# Designing a minibinder against a HipA-like protein from Saprospira grandis

Target, a HipA-like protein (possibly a single domain of it): MRKATVLFKGEEAADIWQEKDGSFGFRYRDAWFADPLRPSIIFRMPKSQQEYRSEHLFAYFFSILPEGGFRKRLCRDLKIDEDDDFGLLLRLAVEDATGAITLKDVEDV

Starting binder, 69 residues in three helices: QVYDEDLVDDFSSEEFRQFLRLYQQFFAEFIRENPDELGGDEGSQRAFYRRARREAFNRAMARYLELLQ

The site combines helical target residues, including Tyr60, Ser63, Ile64, Phe70, Arg73 and Leu74, with loop residues such as Arg44 and the stretch from Leu65 to Gly68. The binder's first helix and following loop lie by target Gly69, Phe70 and Arg73. Its second runs past Phe70 and Leu74 to Ile64, and its third reaches Arg44, Tyr60 and Glu67.

All structures and effects on binding here, however plausible, are computed predictions rather than measurements. Each trial mutates the running best and is compared with it.

## 1. Tyr49Phe

Tyr49Phe outperforms the starting design in silico and becomes the running best. In the binder's third helix, either ring rests against target Tyr60, Ser63 and Ile64, though binder Phe27 loses its contact with target Thr98. The tyrosine hydroxyl has no modelled hydrogen bond to the target, so removing it may spare the cost of burying a polar group.

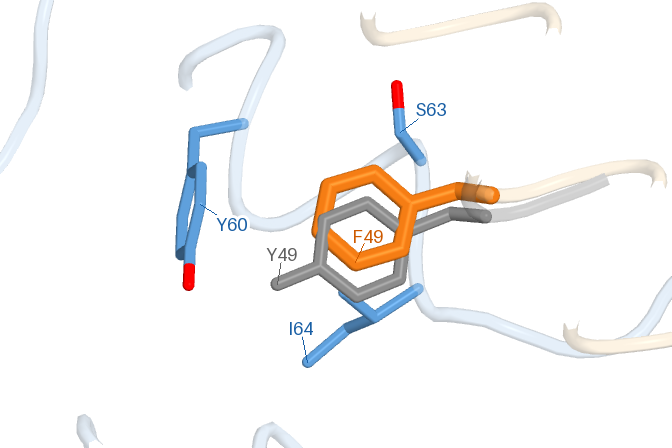
Tyr49Phe beside target Tyr60, Ser63 and Ile64, with the old side chain gray, the new one orange and the target's residues blue. Dashes in these pictures mark polar contacts in a single prediction; a bond that most other predictions lack is treated as absent in the text.

## 2. Asp9Trp

Asp9Trp underperforms heavily in silico. The aspartate, in the first helix, only grazes target Arg73, and the variant cannot be placed reliably. A bulky ring may suit this arginine-rich edge less well than a small acid does.

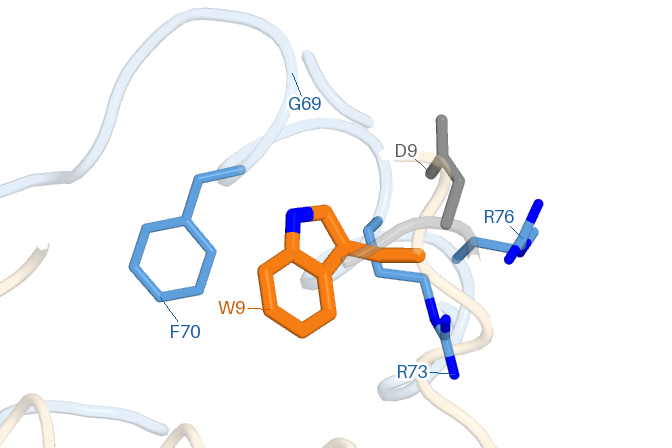
Asp9Trp near target Gly69, Phe70, Arg73 and Arg76, with the variant overlaid on the earlier design's pose.

## 3. Ile31Thr

With Ile31Thr, the design roughly ties the running best in silico, and Ile31 stays. Neither side chain at this second-helix position makes lasting contact with the target, which probably explains why a smaller, more polar residue matters so little.

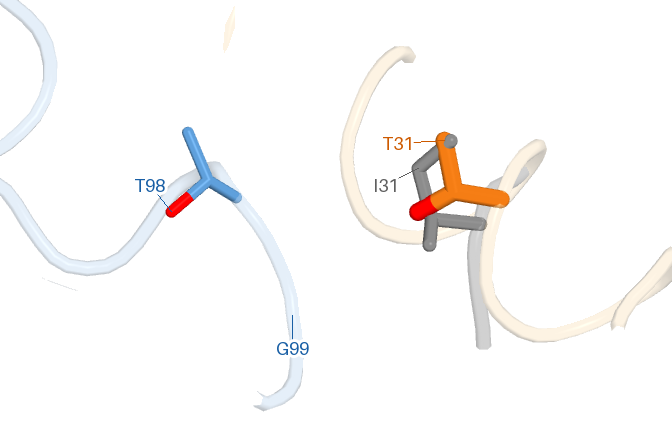
Ile31Thr with target Thr98 and Gly99.

## 4. Glu5Pro/Tyr23Phe

Together, Glu5Pro/Tyr23Phe underperform by a wide margin in silico. Glu5, in the first helix, hydrogen-bonds to the backbone of target Gly69 and leans on Phe70, whereas proline loses the bond and only brushes the ring. In the second helix, Phe23 meets target Phe70 just as Tyr23 does. The visible loss is at position 5, but this pair cannot show which mutation is responsible.

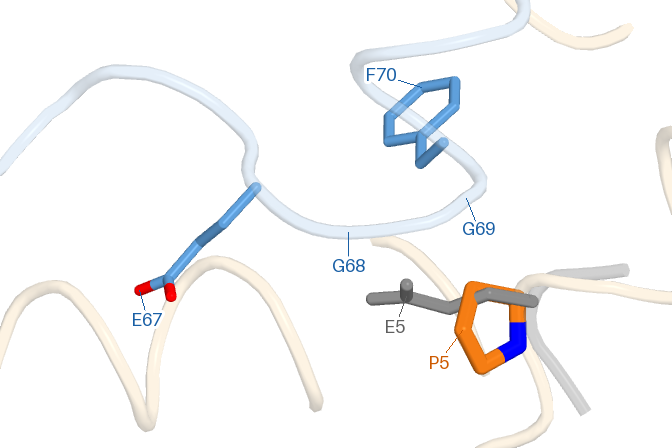
Glu5Pro beside target Glu67, Gly68, Gly69 and Phe70.

## 5. Phe27Thr

Phe27Thr substantially underperforms the running best in silico. The second-helix ring sits against target Ile64, and with threonine no dependable binding arrangement emerges. The short, polar side chain probably cannot cover that hydrophobic surface.

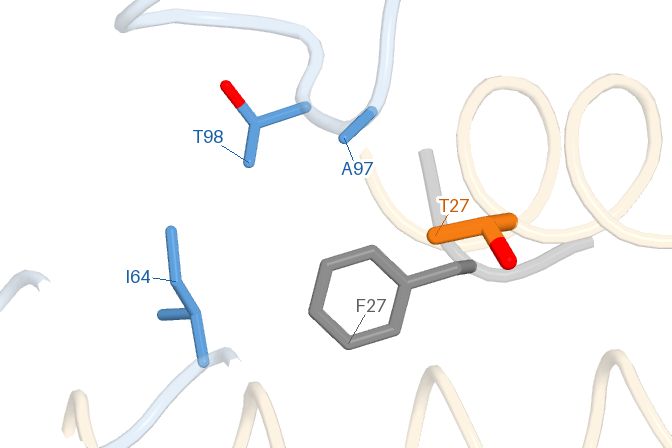
Phe27Thr with target Ile64, Ala97 and Thr98.

## 6. Asp9Gln/Phe49Gln

The combination Asp9Gln/Phe49Gln underperforms badly in silico. Where Asp9 merely skims target Arg73, Gln9 hydrogen-bonds to the Gly69 backbone. Gln49 keeps the ring's packing partners and adds hydrogen bonds to target Ser63 and the Tyr60 backbone.

Extra hydrogen bonds need not help, since polar groups give up water to form them. Losing the hydrophobic ring, the negative charge or both could explain the result.

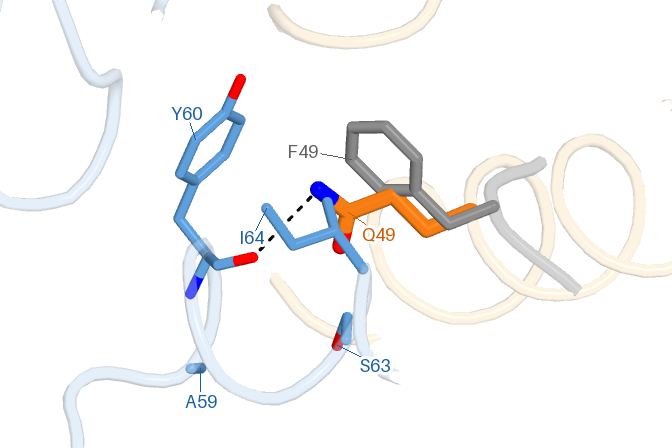
Phe49Gln beside target Ala59, Tyr60, Ser63 and Ile64.

## 7. Phe16Gln

In silico, Phe16Gln underperforms sharply. Early in the second helix, Phe16 nestles among target Phe70, Arg73, Leu74 and Asp77, and glutamine retains only Arg73. Binder Tyr23 picks up target Pro66, but hydrogen bonds disappear between the binder's Ser12 backbone and target Arg73, and between binder Arg53 and the target's Leu65 backbone. The ring seems to seat the surrounding interface as well as fill its own niche.

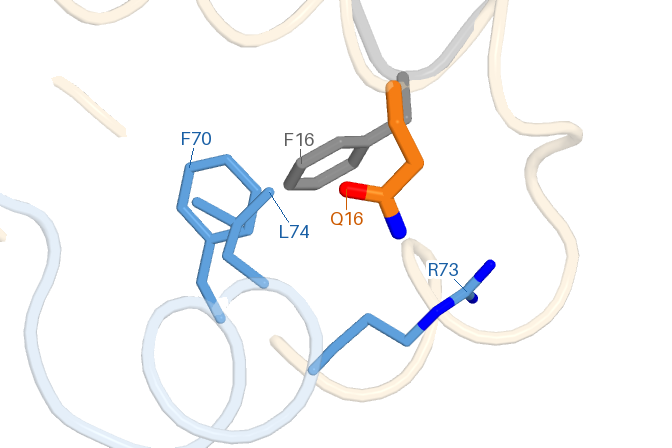
Phe16Gln near target Phe70, Arg73 and Leu74, with the old binder overlaid on the new pose.

## 8. Ser12Glu

Ser12Glu also underperforms greatly in silico. Ser12, in the loop after the first helix, hydrogen-bonds to target Arg73 through its backbone, while the variant has no trustworthy placement. An acid near arginines might look attractive, but the longer side chain may disturb the loop shape that presents this backbone.

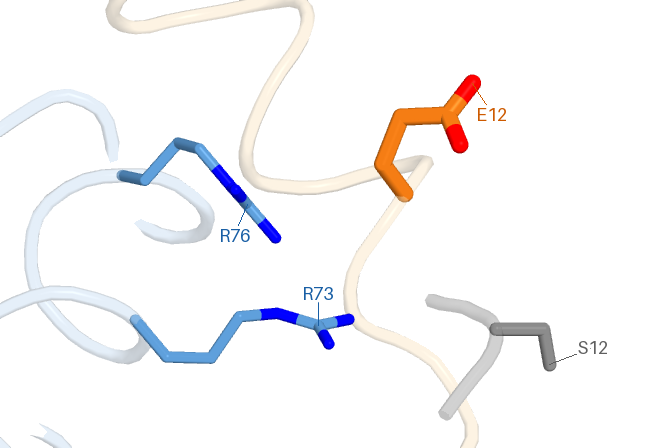
Ser12Glu near target Arg73 and Arg76, with the variant overlaid on the earlier design's pose.

## 9. Tyr23Leu/Ile31Leu

Tyr23Leu/Ile31Leu underperforms by a long way in silico, and its position on the target is uncertain. Tyr23 normally lies against target Phe70, while Ile31 has no stable target partner. Given the tolerance for threonine at 31, losing the tyrosine is the likelier cause, though neither mutation is isolated here.

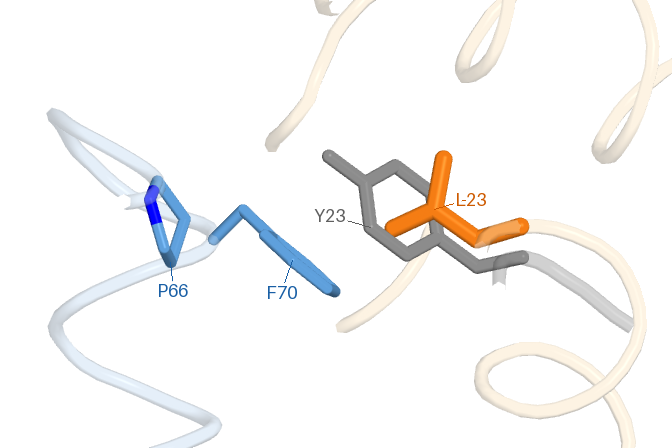
Tyr23Leu with target Pro66 and Phe70.

## 10. Tyr23Phe

On its own, Tyr23Phe strongly underperforms in silico. Both rings contact target Phe70, so the contacts do not explain the drop, although the hydroxyl evidently matters to the prediction. This mutation could account for trial 4 by itself, leaving the effect of Glu5Pro unknown. The same swap that helps at position 49 is costly here.

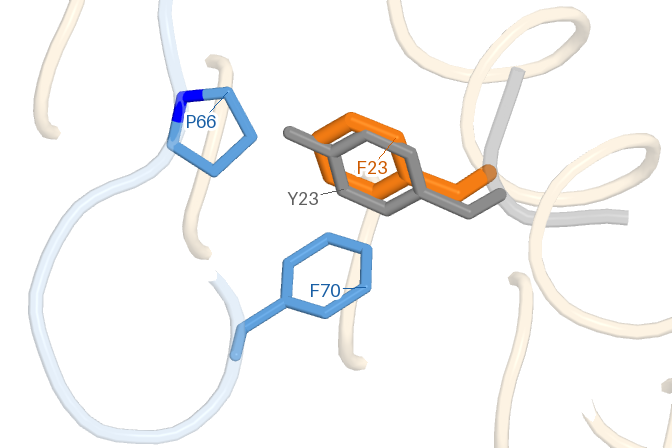
Tyr23Phe beside target Pro66 and Phe70.

## 11. Phe19Met

The Phe19Met variant underperforms severely in silico. Phe19, in the second helix, presses against target Phe70, which methionine scarcely reaches. New contacts from binder Val8 to target Phe70 and from binder Arg53 to target Pro66 do not compensate. A flexible chain is probably a poor substitute for ring-on-ring packing.

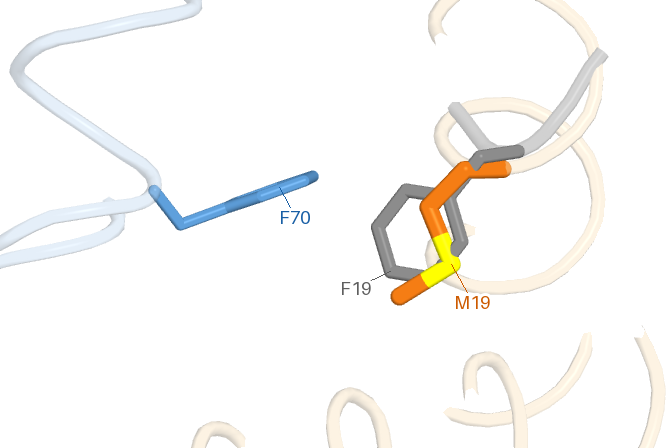
Phe19Met beside target Phe70.

## 12. Phe19Leu

Phe19Leu underperforms in silico, though by less than methionine. Leucine preserves the contact with target Phe70, binder Leu20 joins it there, and binder Arg53 again meets target Pro66. A branched hydrophobe seems to replace part of what the aromatic ring provides, but not all.

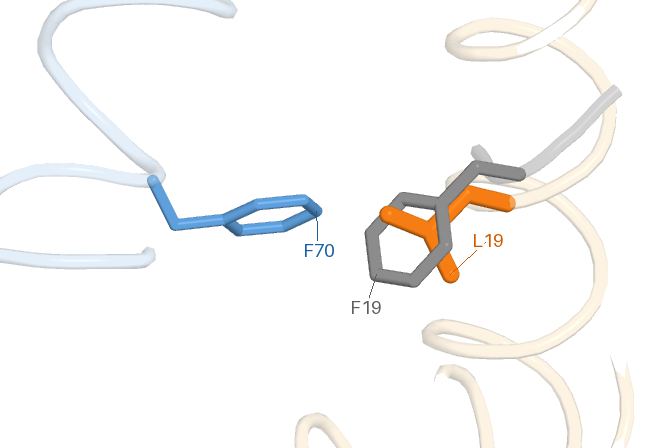
Phe19Leu beside target Phe70.

## 13. Phe16Asn

Phe16Asn plainly underperforms the running best in silico. Like glutamine, asparagine keeps only target Arg73 among the ring's partners, and the same hydrogen bonds from binder Ser12 and Arg53 vanish. Binder Tyr23 again reaches target Pro66, while binder Val8 and Leu20 now meet target Phe70. That extra coverage may be why the loss is milder than with glutamine.

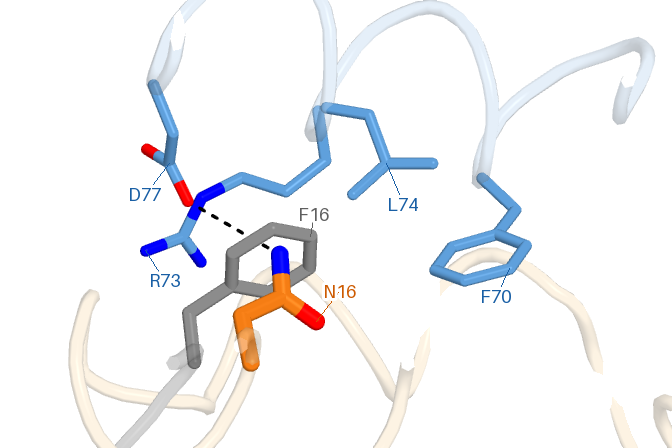
Phe16Asn with target Phe70, Arg73, Leu74 and Asp77.

## 14. Phe16Lys

With Phe16Lys, the design underperforms drastically in silico and has no reliable docked position. Lysine could in principle pair with target Asp77, but it also brings positive charge near Arg73 and removes the ring from Phe70 and Leu74. All three replacements point to a need for hydrophobic bulk here.

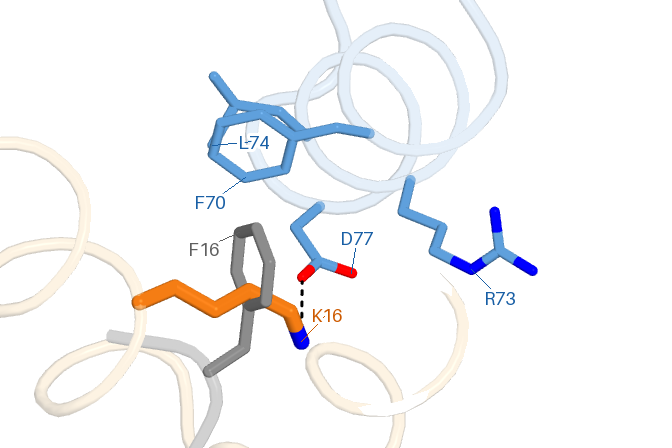
Phe16Lys with target Phe70, Arg73, Leu74 and Asp77.

## 15. Phe57Tyr

Phe57Tyr performs about level with the running best in silico and is not carried forward. From the third helix, either ring contacts target Phe70. The added hydroxyl apparently finds room without contributing anything.

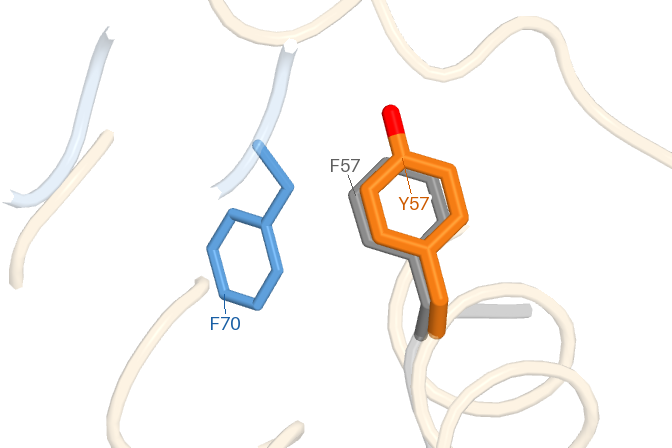
Phe57Tyr beside target Phe70.

## 16. Ser13Lys/Ala28Glu

The pair Ser13Lys/Ala28Glu underperforms markedly in silico. At the start of the second helix, both serine and lysine only skim target Arg73 and Asp77. Further along, Ala28 grazes target Asp96 and Gly99, whereas Glu28 rests on Ala97. Each mutation puts a charge near a like charge, Arg73 or Asp96, so repulsion is plausible, but their effects cannot be separated.

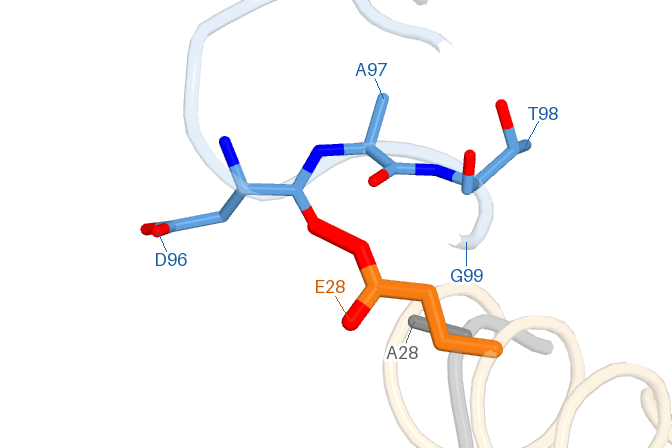
Ala28Glu beside target Asp96, Ala97, Thr98 and Gly99.

## 17. Phe11Leu/Gln45Glu

Phe11Leu/Gln45Glu outperforms the running best in silico, and both mutations are kept. In the loop, Leu11 maintains the backbone hydrogen bond that Phe11 makes to target Arg73. In the third helix, Gln45 lies against target Tyr60, while Glu45 only lightly touches Tyr60 and Arg44. Elsewhere, binder Asp9 gains a salt bridge to target Arg76.

That bridge may help, as may added negative charge near Arg44, but neither mutation can take the credit alone.

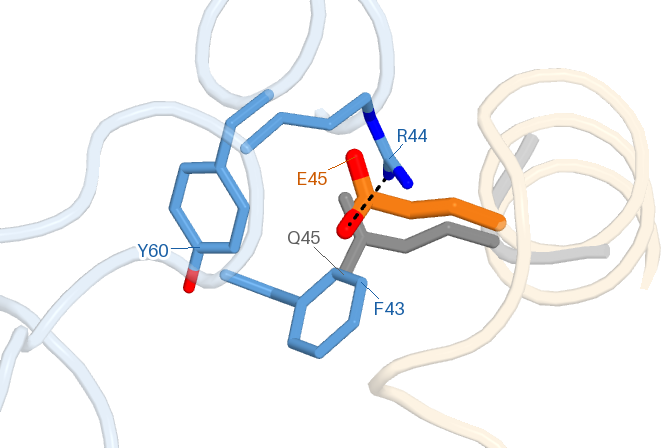
Gln45Glu with target Phe43, Arg44 and Tyr60.

## The final design and what the target wants

The overall best carries Phe11Leu/Gln45Glu/Tyr49Phe: QVYDEDLVDDLSSEEFRQFLRLYQQFFAEFIRENPDELGGDEGSERAFFRRARREAFNRAMARYLELLQ

It far outperforms the starting design in silico, and its interface is modelled with confidence.

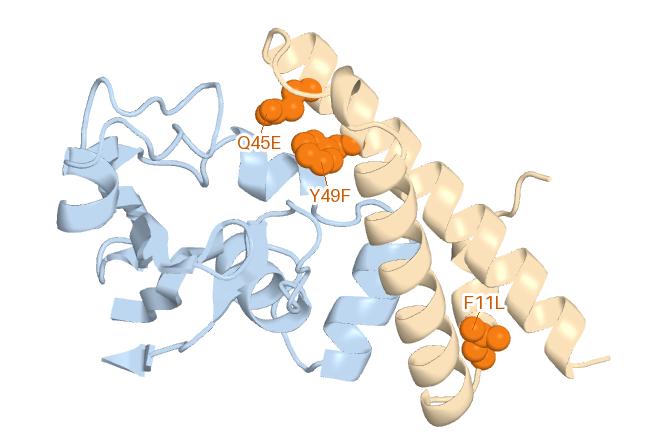
The whole final complex, with the target pale blue, the binder pale orange and the side chains that differ from the start as orange spheres.

The predictions favor an aromatic cluster around target Phe70. Binder Phe16, which also reaches Arg73, Leu74 and Asp77, and Phe19 both beat every replacement tried. Position 23 prefers tyrosine specifically, while 57 accepts phenylalanine or tyrosine. Beside target Ile64, phenylalanine is favored at both 27 and 49.

Polar contacts frame this core. Target Arg73 hydrogen-bonds to the binder's backbone at Val8, Leu11 and Ser12, with serine preferred over glutamate at 12, and binder Asp9 pairs with target Arg76. Binder Glu5 bonds to the target backbone at Gly69 and Phe70, Gln24 at Leu92, and Arg53 at Ser63 and Leu65, with Arg53 also forming a salt bridge to Glu67. These last three binder positions are never varied alone, so their importance is inferred from the structure.

The predictions argue against replacing the core rings with smaller or polar side chains, adding bulk at 9 or 12 and, more tentatively, placing like charges near target Arg73 or Asp96. They give no reason to trade hydrophobic packing for extra hydrogen bonds.